# A nanobody against the BRCT domain of a DNA ligase

A proline, its side chain closed into a rigid ring, sits in a loop between a strand and a helix of the target, the BRCT domain of DNA ligase from Petrotoga mobilis. The binder is a nanobody, and both chains are numbered sequentially.

Target sequence: KLEGPLKGLVICQTGALSKMTRQEFAEYVESKGGTFSENVTKKTNILVVGENPGSKLDKAQSYGITIMSEEEFFDKYGES

Starting nanobody: QVQLQESGGGLVQPGGSLRLSCAASGSSSSLSFMGWYRQVPGKERELVATIIGKDTTYFADSARGRFTISRGNAKNTVYLQMNNLKPEDTAVYYCWSQAPGYPGLGTWGQGTQVTVSS

Predicted complex (target, then binder):
């Protein structure tokens, strides 16, 4: 696993991101030391929300998972 | 401590409208995730509508097209406009918000009853 600001974090996505495709986002997460997950589970740390999000929001809330908009996520963990 | 206060519930005829309000206090920061859940006795709470960040919204299928969610001018205030209400919309409606950057840290309001009955 690579080092980076996402080290130790499991990241999931719902909805379409404006900055990149789902595949590009998964690669971005892995490149920064994180783990991309296709589904929300109790192990998920952050759900990143793009346009037209789906039912993953309810799962994330129920598991107490941090939910961030795309903008918030890249503001906190993105490169300037 | 963040506290949420719901208001605007009540009794309404089928086809009517209600506007729910949720105001957060106890936070100096903008609350990114704010939304509405509802609960019918004997069932689990279900997500109705949410607004995340500036303007990303989500609606459950049962609400899409009939409900809208918006942020108020007041800091950390959201509204749920419910139109064309049906008896199936009868429930206790709860506001929920997640503190930014803190997994598992969020708060519920105490709920406001919405009853749709002829």
């Amino acid at each position: 696993k690579l080092e980076g600001p996402l080290k130790g974090l499991v990241i999931c996505q719902t909805g379409a991101l404006s900055k990149m495709t789902r595949q590009e986002f998964a690669e971005y997460v892995e490149s920064k030391g994180g783990t991309f997950s296709e589904n929300v589970t109790k192990k998920t740390n952050i759900l990143v929300v793009g346009e037209n999000p789906g039912s993953k929001l309810d799962k994330a809330q129920s598991y107490g998972i941090t939910i961030m908009s795309e903008e918030e996520f890249f503001d906190k963990y993105g490169e300037s | 401590q963040v506290q949420l206060q719901e208001s605007g519930g009540g009794l309404v005829q089928p086809g009517g409208s209600l506007r729910l309000s949720c105001a957060a206090s106890g936070s100096s920061s903008s609350l990114s995730f704010m939304g509405w859940y509802r609960q019918v006795p004997g069932k689990e709470r279900e997500l109705v509508a949410t607004i995340i960040g500036k303007d990303t919204t989500y609606f459950a299928d049962s609400a899409r097209g009939r409900f809208t969610i918006s942020r108020g001018n007041a800091k950390n205030t959201v509204y749920l406009q419910m139109n064309n209400l049906k008896p199936e919309d009868t429930a206790v409606y709860y506001c929920w918000s997640q503190a930014p950057g803190y997994p598992g840290l969020g708060t519920w309001g105490q709920g406001t009853q919405v009853t749709v009955s002829s």

All structures and binding effects here are model predictions, not experimental observations. Each candidate is made from the current lead, initially the starting nanobody, and compared with it. Mutations are always in the binder.

## The binder's CDR loops

The first candidate combines Gly53 to Leu in CDR2 with Trp96 to Gln in CDR3. The starting nanobody has no reliable pose, so neither old residue has known contacts. Predicted binding is weaker. The pose remains uncertain, leaving no contacts to explain the loss, and both mutations are dropped.

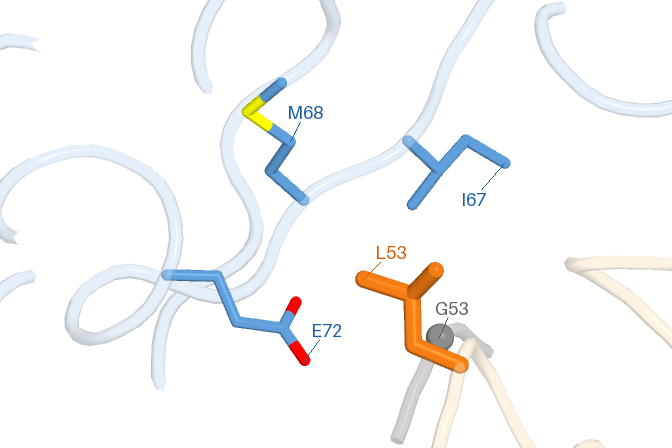
Gly53 to Leu near target Ile67, Met68 and Glu72, with the old binder overlaid on the new pose; old side chains are gray, new ones orange and target residues blue. In every panel, a dashed line is a polar contact in that particular model; the text follows the consensus of the predictions, so the two can differ.

Phe33 to Ile in CDR1 and Thr56 to Ile in CDR2 also replace residues whose contacts cannot be assigned. This candidate comes out ahead in the prediction and becomes the current lead. A defined pose appears, with Ile33 against target Ile67 and Ile56 against target Gly50, Glu51 and Pro53. Branched hydrocarbon side chains plausibly suit the nonpolar isoleucine and proline ring, though the credit cannot be divided.

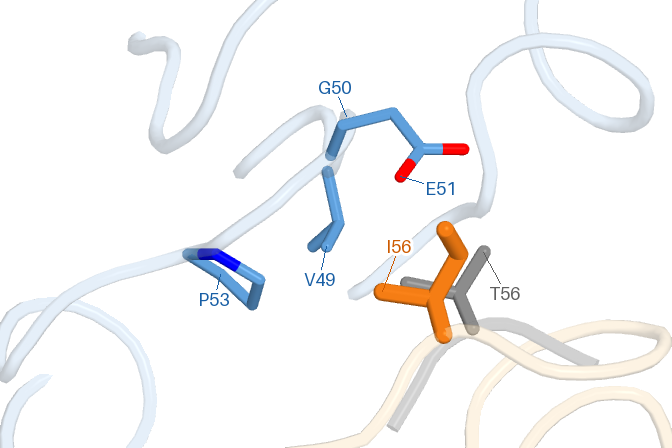
Thr56 to Ile beside target Val49, Gly50, Glu51 and Pro53.

## CDR3 and the target backbone from Gly64 to Ile67

Next come Gln98 to Arg and Pro100 to Ser. Gln98 hydrogen-bonds to the backbone of target Ile65 and Ile67 and rests on Thr66, while Pro100 makes no lasting contact. The result is a large predicted gain, and this becomes the current lead.

Arg98 keeps the bond to Ile65, Ser100 hydrogen-bonds to target Glu72, and binder Gly101 now pairs backbone to backbone with Ile67. Binder Ser32 gives up its bond to Glu72, and binder Tyr37 and Ile52 leave target Gln61 and Ser69, respectively. Removing the proline may free the loop to lie along the strand, while arginine may vacate the Ile67 backbone for Gly101.

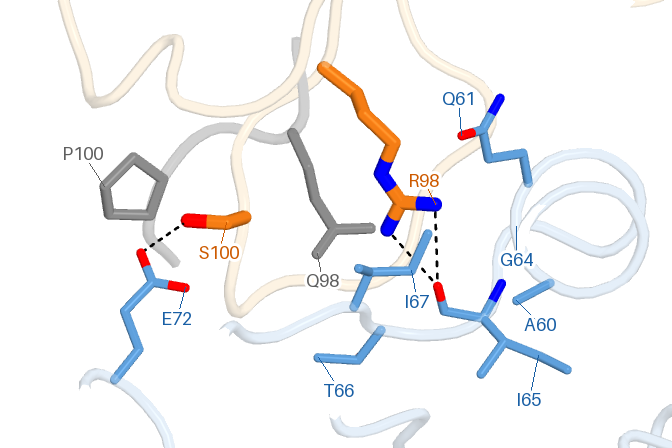
Gln98 to Arg and Pro100 to Ser, with target Ile65, Thr66, Ile67 and Glu72.

Thr57 to Val and Pro103 to His alter peripheral residues: Thr57 grazes target Pro53, and Pro103 brushes target Gly64, Ile65 and Thr66. Predicted affinity falls sharply. The model no longer places the binder reliably, which such light contacts do not explain. Pro103 may matter for the shape of CDR3.

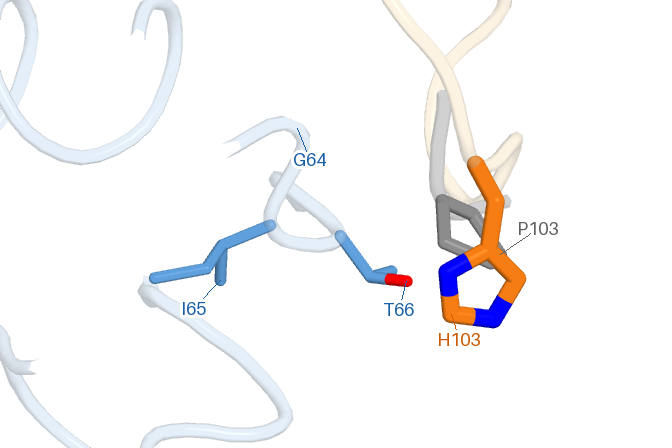
Pro103 to His beside target Gly64, Ile65 and Thr66.

Gly101 to His and Gly104 to Ser add side chains to glycines that bond to the backbone of target Ile67 and Gly64, respectively. The candidate comes out far behind in the prediction, with no settled pose. Glycine fits tight spaces and allows unusual backbone angles, and either position might depend on that.

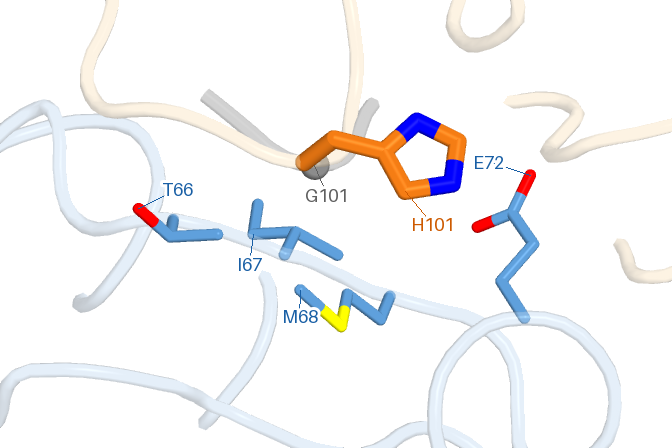
Gly101 to His near target Thr66, Ile67, Met68 and Glu72.

Arg98 to Gln is paired with Leu105 to Pro. Arg98 bonds to the target Ile65 backbone, and Leu105 skims target residues Gln61 through Gly64. The pair is predicted to be strongly deleterious.

Gln98 packs against Thr66 and Ile67 and bonds to the Ile67 backbone, Pro105 only grazes Gly64, and the Gly101 pairing disappears. Binder Thr50 and Tyr58 lose target Leu57 and Ser55, respectively, while binder Ser32, Ile52 and Ile56 regain earlier contacts. Glutamine may be competing with Gly101 for the strand, although the proline could also distort the loop.

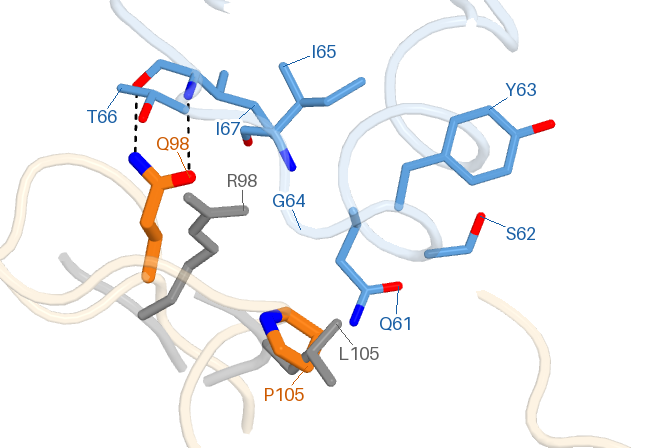
Arg98 to Gln and Leu105 to Pro along target Gln61 through Ile67.

Another candidate repeats Arg98 to Gln and Leu105 to Pro and adds Ser32 to Asp in CDR1, where the serine lightly touches target Glu72. Predicted binding is weaker than the current lead's, though by less than with the pair alone.

Asp32 hydrogen-bonds to the side chain and backbone of target Ser69, which may offset some of the loss despite the like charge of neighboring Glu72. Gln98 again bonds to the Ile67 backbone, and both Gly101 and Gly104 lose their pairings. The current lead is unchanged.

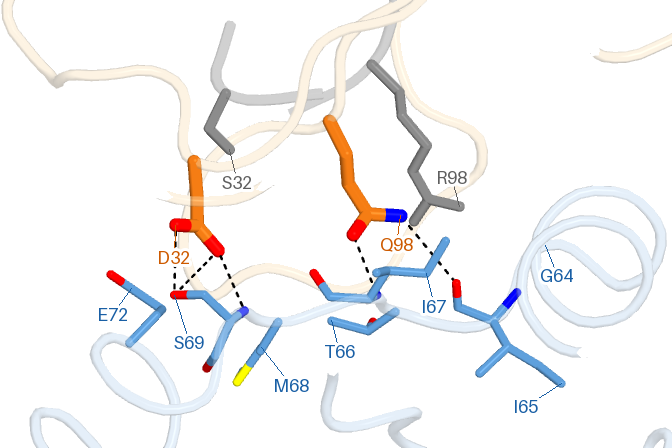
Arg98 to Gln and Ser32 to Asp, with target Ile65, Ile67, Ser69 and Glu72.

## The Pro53 loop and the neighboring strand

Tyr58 to Gly in CDR2 comes with Tyr102 to Trp in CDR3. Binder Tyr58 lies across target Pro53, Gly54, Ser55 and Leu57, whereas Tyr102 just reaches target Thr66. The predicted loss is large, and the pose becomes uncertain. Removing the broad ring at position 58 is the likelier cause, though the bulkier tryptophan may contribute.

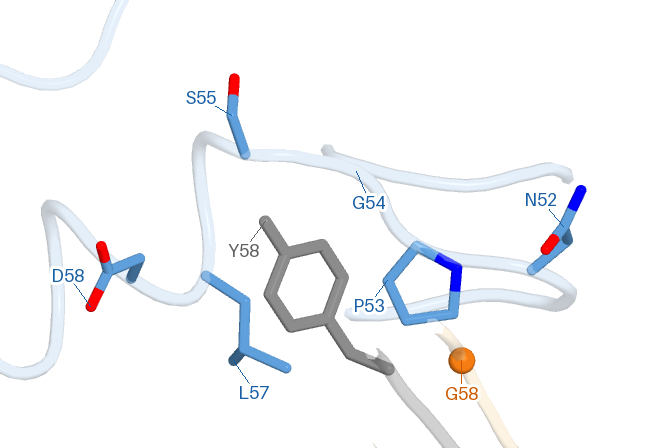
Tyr58 to Gly beside target Pro53, Gly54, Ser55 and Leu57.

Gly101 to Ser and Pro103 to Ser change the glycine paired with target Ile67 and the proline that brushes target Gly64 through Thr66. Predicted affinity drops steeply, and no dependable pose is found. Serine is small, so the trouble may lie more in altered backbone preferences than in bulk.

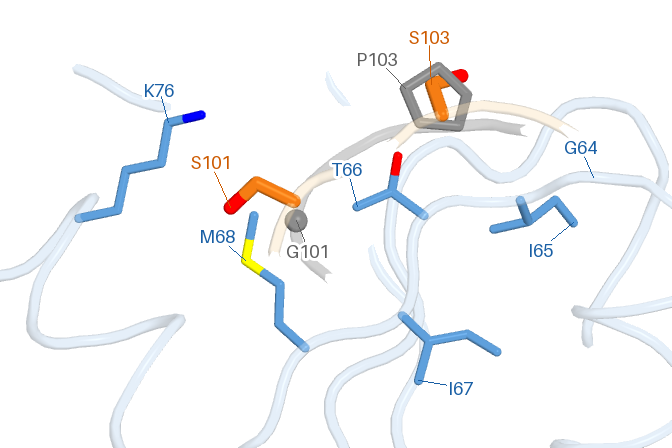
Gly101 to Ser and Pro103 to Ser along target Gly64 through Met68.

Ile56 to Leu, Pro103 to Ile and Leu105 to Pro are tried together. Ile56 rests on target Pro53, and the other two lightly touch the stretch from target Gln61 to Thr66. In the prediction, this candidate finishes far behind, without a clear placement. Leucine preserves the nonpolar character of position 56, so suspicion falls more on moving a proline within CDR3.

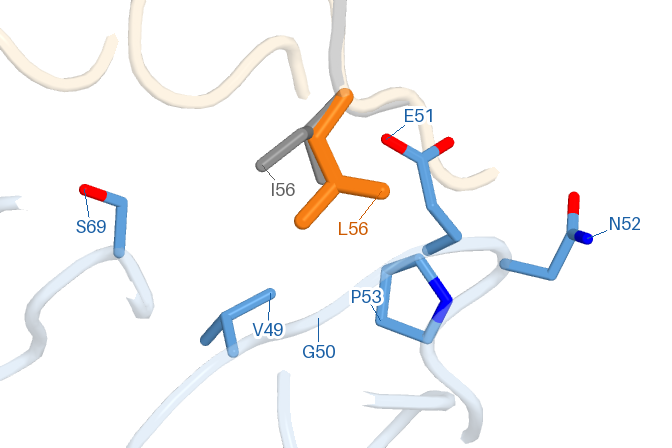
Ile56 to Leu near target Gly50, Glu51 and Pro53, with the variant overlaid on the earlier pose.

Ile33 to Val and Gly101 to Arg both concern target Ile67, which Ile33 packs against and Gly101 hydrogen-bonds to. Predicted binding is much weaker, and the binder's position is unresolved. Valine offers less packing surface, and any side chain at position 101 may disturb the backbone pairing.

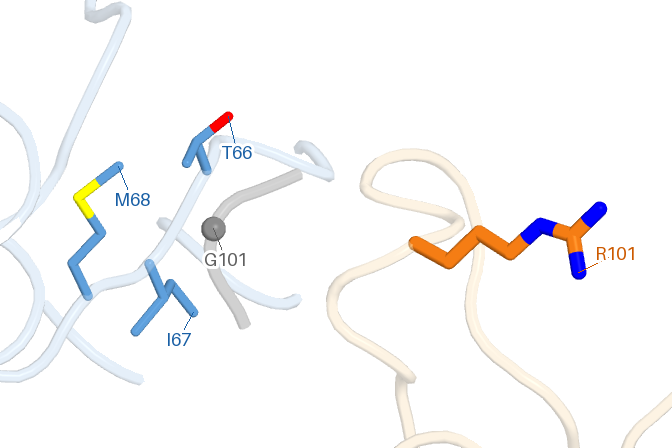
Gly101 to Arg near target Thr66, Ile67 and Met68, with the variant overlaid on the earlier pose.

Tyr58 to Gln and Tyr102 to Asn replace the ring covering target Pro53 and Leu57 and the ring grazing target Thr66. A large predicted loss follows, again without a trustworthy pose. Like glycine, glutamine probably cannot supply the flat surface of Tyr58, although both candidates also change Tyr102.

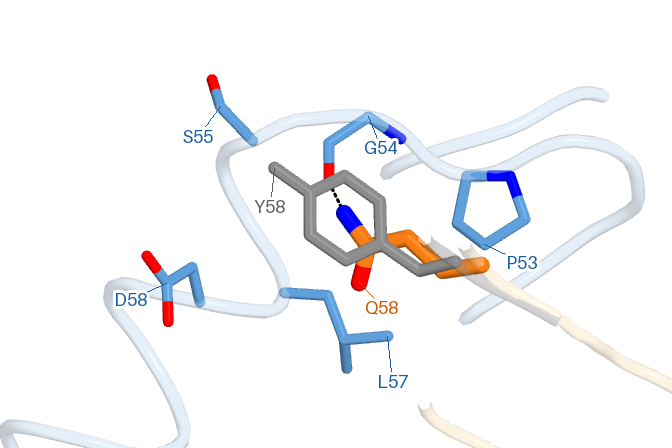
Tyr58 to Gln beside target Pro53, Gly54, Ser55 and Leu57.

The next candidate carries Ile52 to Phe, Thr57 to Ser and Gly104 to Ser. Ile52 nestles against target Val49 and Leu57, Thr57 grazes target Pro53, and Gly104 bonds to target Gly64. Predicted affinity falls, though the pose survives.

Phe52 packs against target Ile67, Met68 and Ser69 instead, perhaps because its ring is too large for the original spot. Ser57 still grazes Pro53, and Ser104 keeps the backbone bond. That tolerance points toward His101 as the main problem in the earlier double glycine replacement.

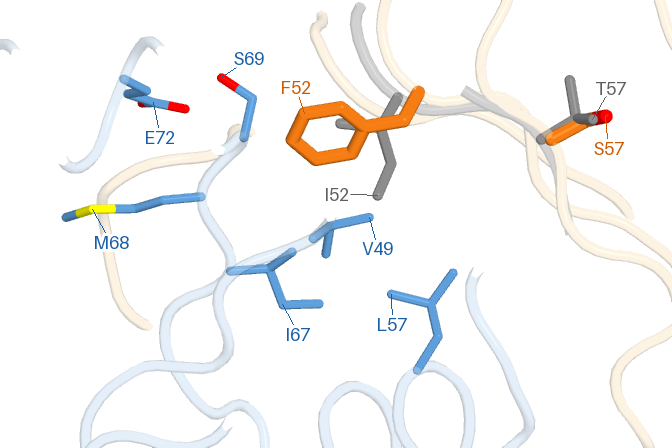
Ile52 to Phe and Thr57 to Ser, with target Val49, Leu57, Ile67, Met68 and Ser69.

Ile33 to Thr and Ile56 to Glu put polar groups where the isoleucines meet target Ile67 and Pro53. The combination is predicted to be highly deleterious, and the model cannot settle on a pose. Both mutations probably weaken nonpolar packing, and Glu56 may also be repelled by nearby target Glu51.

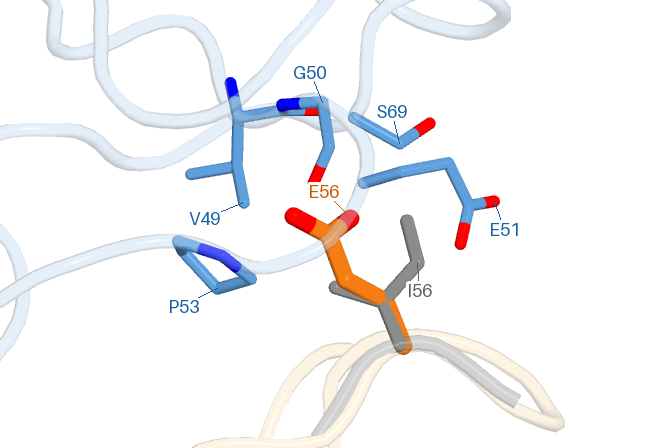
Ile56 to Glu near target Glu51 and Pro53, with the variant overlaid on the earlier pose.

## Around Ile67 and the Gln61 helix

Ile56 to Thr and Arg98 to Gln restore starting residues at positions that contact target Pro53 and the target Ile65 backbone. The candidate lands far behind in the prediction. Thr56 still packs against Pro53, but Gln98 bonds to both Ile65 and Ile67, and the Gly101 pairing is lost. This happens with Leu105 intact, supporting the idea that glutamine displaces Gly101, though Thr56 may add to the loss.

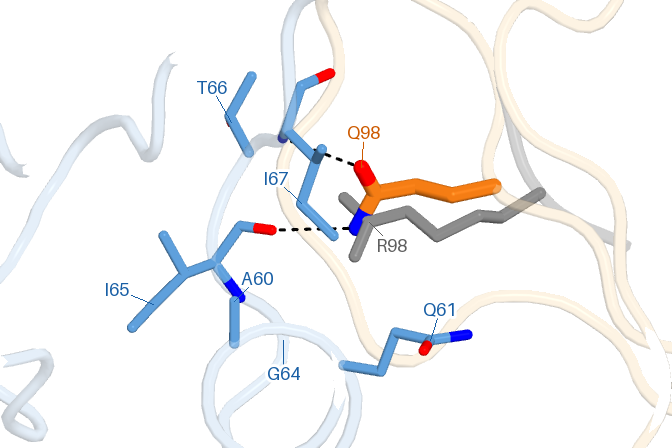
Arg98 to Gln beside target Gly64, Ile65, Thr66 and Ile67.

Arg98 to Gly and Gly101 to Asp change the residues bonded to the backbone of target Ile65 and Ile67. Predicted binding is far weaker, with no convincing pose. Glycine has no side chain to reach Ile65, and aspartate may obstruct the close approach to the strand.

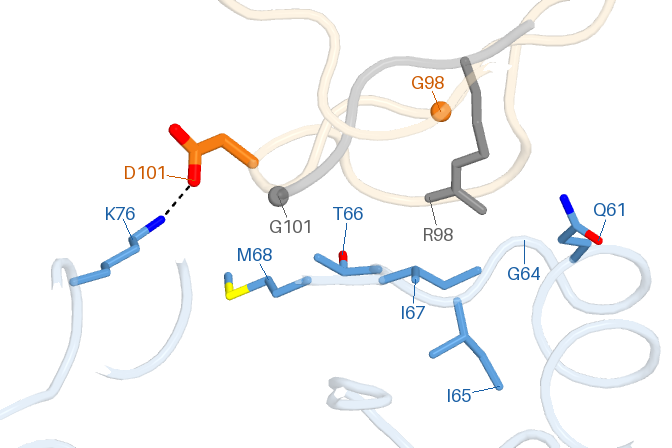
Gly101 to Asp and Arg98 to Gly, with target Ile65, Thr66, Ile67 and Lys76.

Ile33 to Tyr enlarges the residue on target Ile67, while Trp96 to Val shrinks one that packs against target Gln61. Predicted affinity falls a long way. Tyr33 reaches both Ile67 and Gln61, but Val96 scarcely meets Gln61. Binder Tyr37 gains contacts with target Asp58 and Gln61, while Thr50 leaves target Leu57 and Gly101 loses its pairing. The redistributed bulk probably shifts the binder, and the new contacts do not appear to compensate.

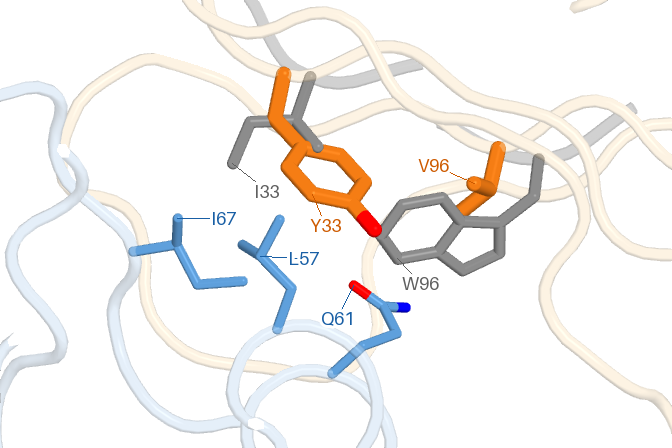
Ile33 to Tyr and Trp96 to Val, with target Leu57, Gln61 and Ile67.

## The edges of CDR1 and CDR2

Ser28 to Ile and Leu31 to Ala in CDR1 join Asp55 to His in CDR2. None of the old residues touches the target consistently. The result is a predicted gain, and the candidate becomes the current lead. The new residues make no lasting contacts either, so the reason is unclear. Loop shape or the removal of a negative charge near an acidic part of the target could contribute.

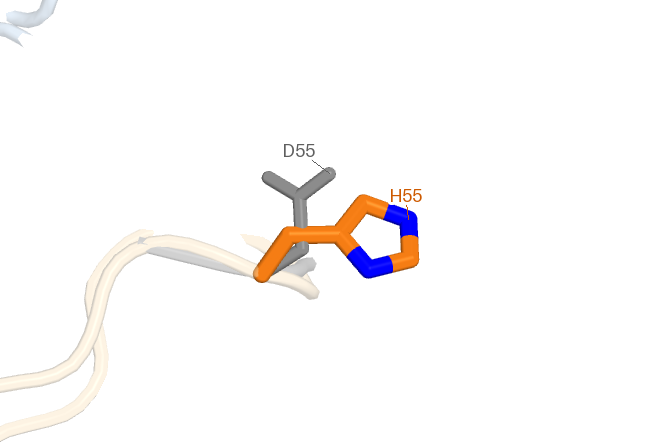
Asp55 to His, with no target residue close enough to be drawn.

## What the target wants from a binder

This last lead is the best overall, with a confidently modelled interface and much stronger predicted binding than the start. It carries Ser28 to Ile, Leu31 to Ala, Phe33 to Ile, Asp55 to His, Thr56 to Ile, Gln98 to Arg and Pro100 to Ser.

Final nanobody: QVQLQESGGGLVQPGGSLRLSCAASGSISSASIMGWYRQVPGKERELVATIIGKHITYFADSARGRFTISRGNAKNTVYLQMNNLKPEDTAVYYCWSRASGYPGLGTWGQGTQVTVSS

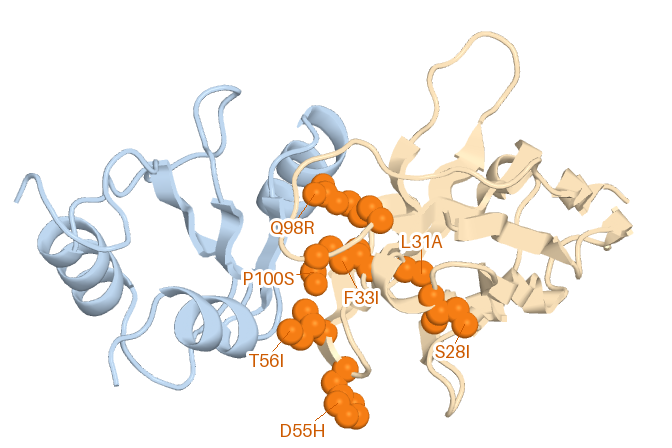
The final complex, with the target pale blue, the binder pale orange and side chains that differ from the start as orange spheres.

The predictions favor a CDR3 that hydrogen-bonds to the target's backbone: Arg98 to Ile65, Gly101 to Ile67 and Gly104 to Gly64, with the hydroxyl of Ser100 reaching target Glu72. They also favor branched nonpolar side chains, with Ile33 on target Ile67, Ile52 on Val49 and Leu57, and Ile56 on Pro53, alongside the aromatic ring of Tyr58 across Pro53 and Leu57. On the target helix, Gln61 packs against binder Trp96 and hydrogen-bonds to binder Tyr37 and Thr50, while Asp58 meets binder Leu47.

The predictions argue against a side chain at binder position 101, glutamine at 98, replacing Pro103 or Tyr58, aromatic bulk at 33 or 52, and polar replacements for Ile33 and Ile56. Because mutations always come in groups, these preferences are inferred from recurring patterns and remain less certain for any single position.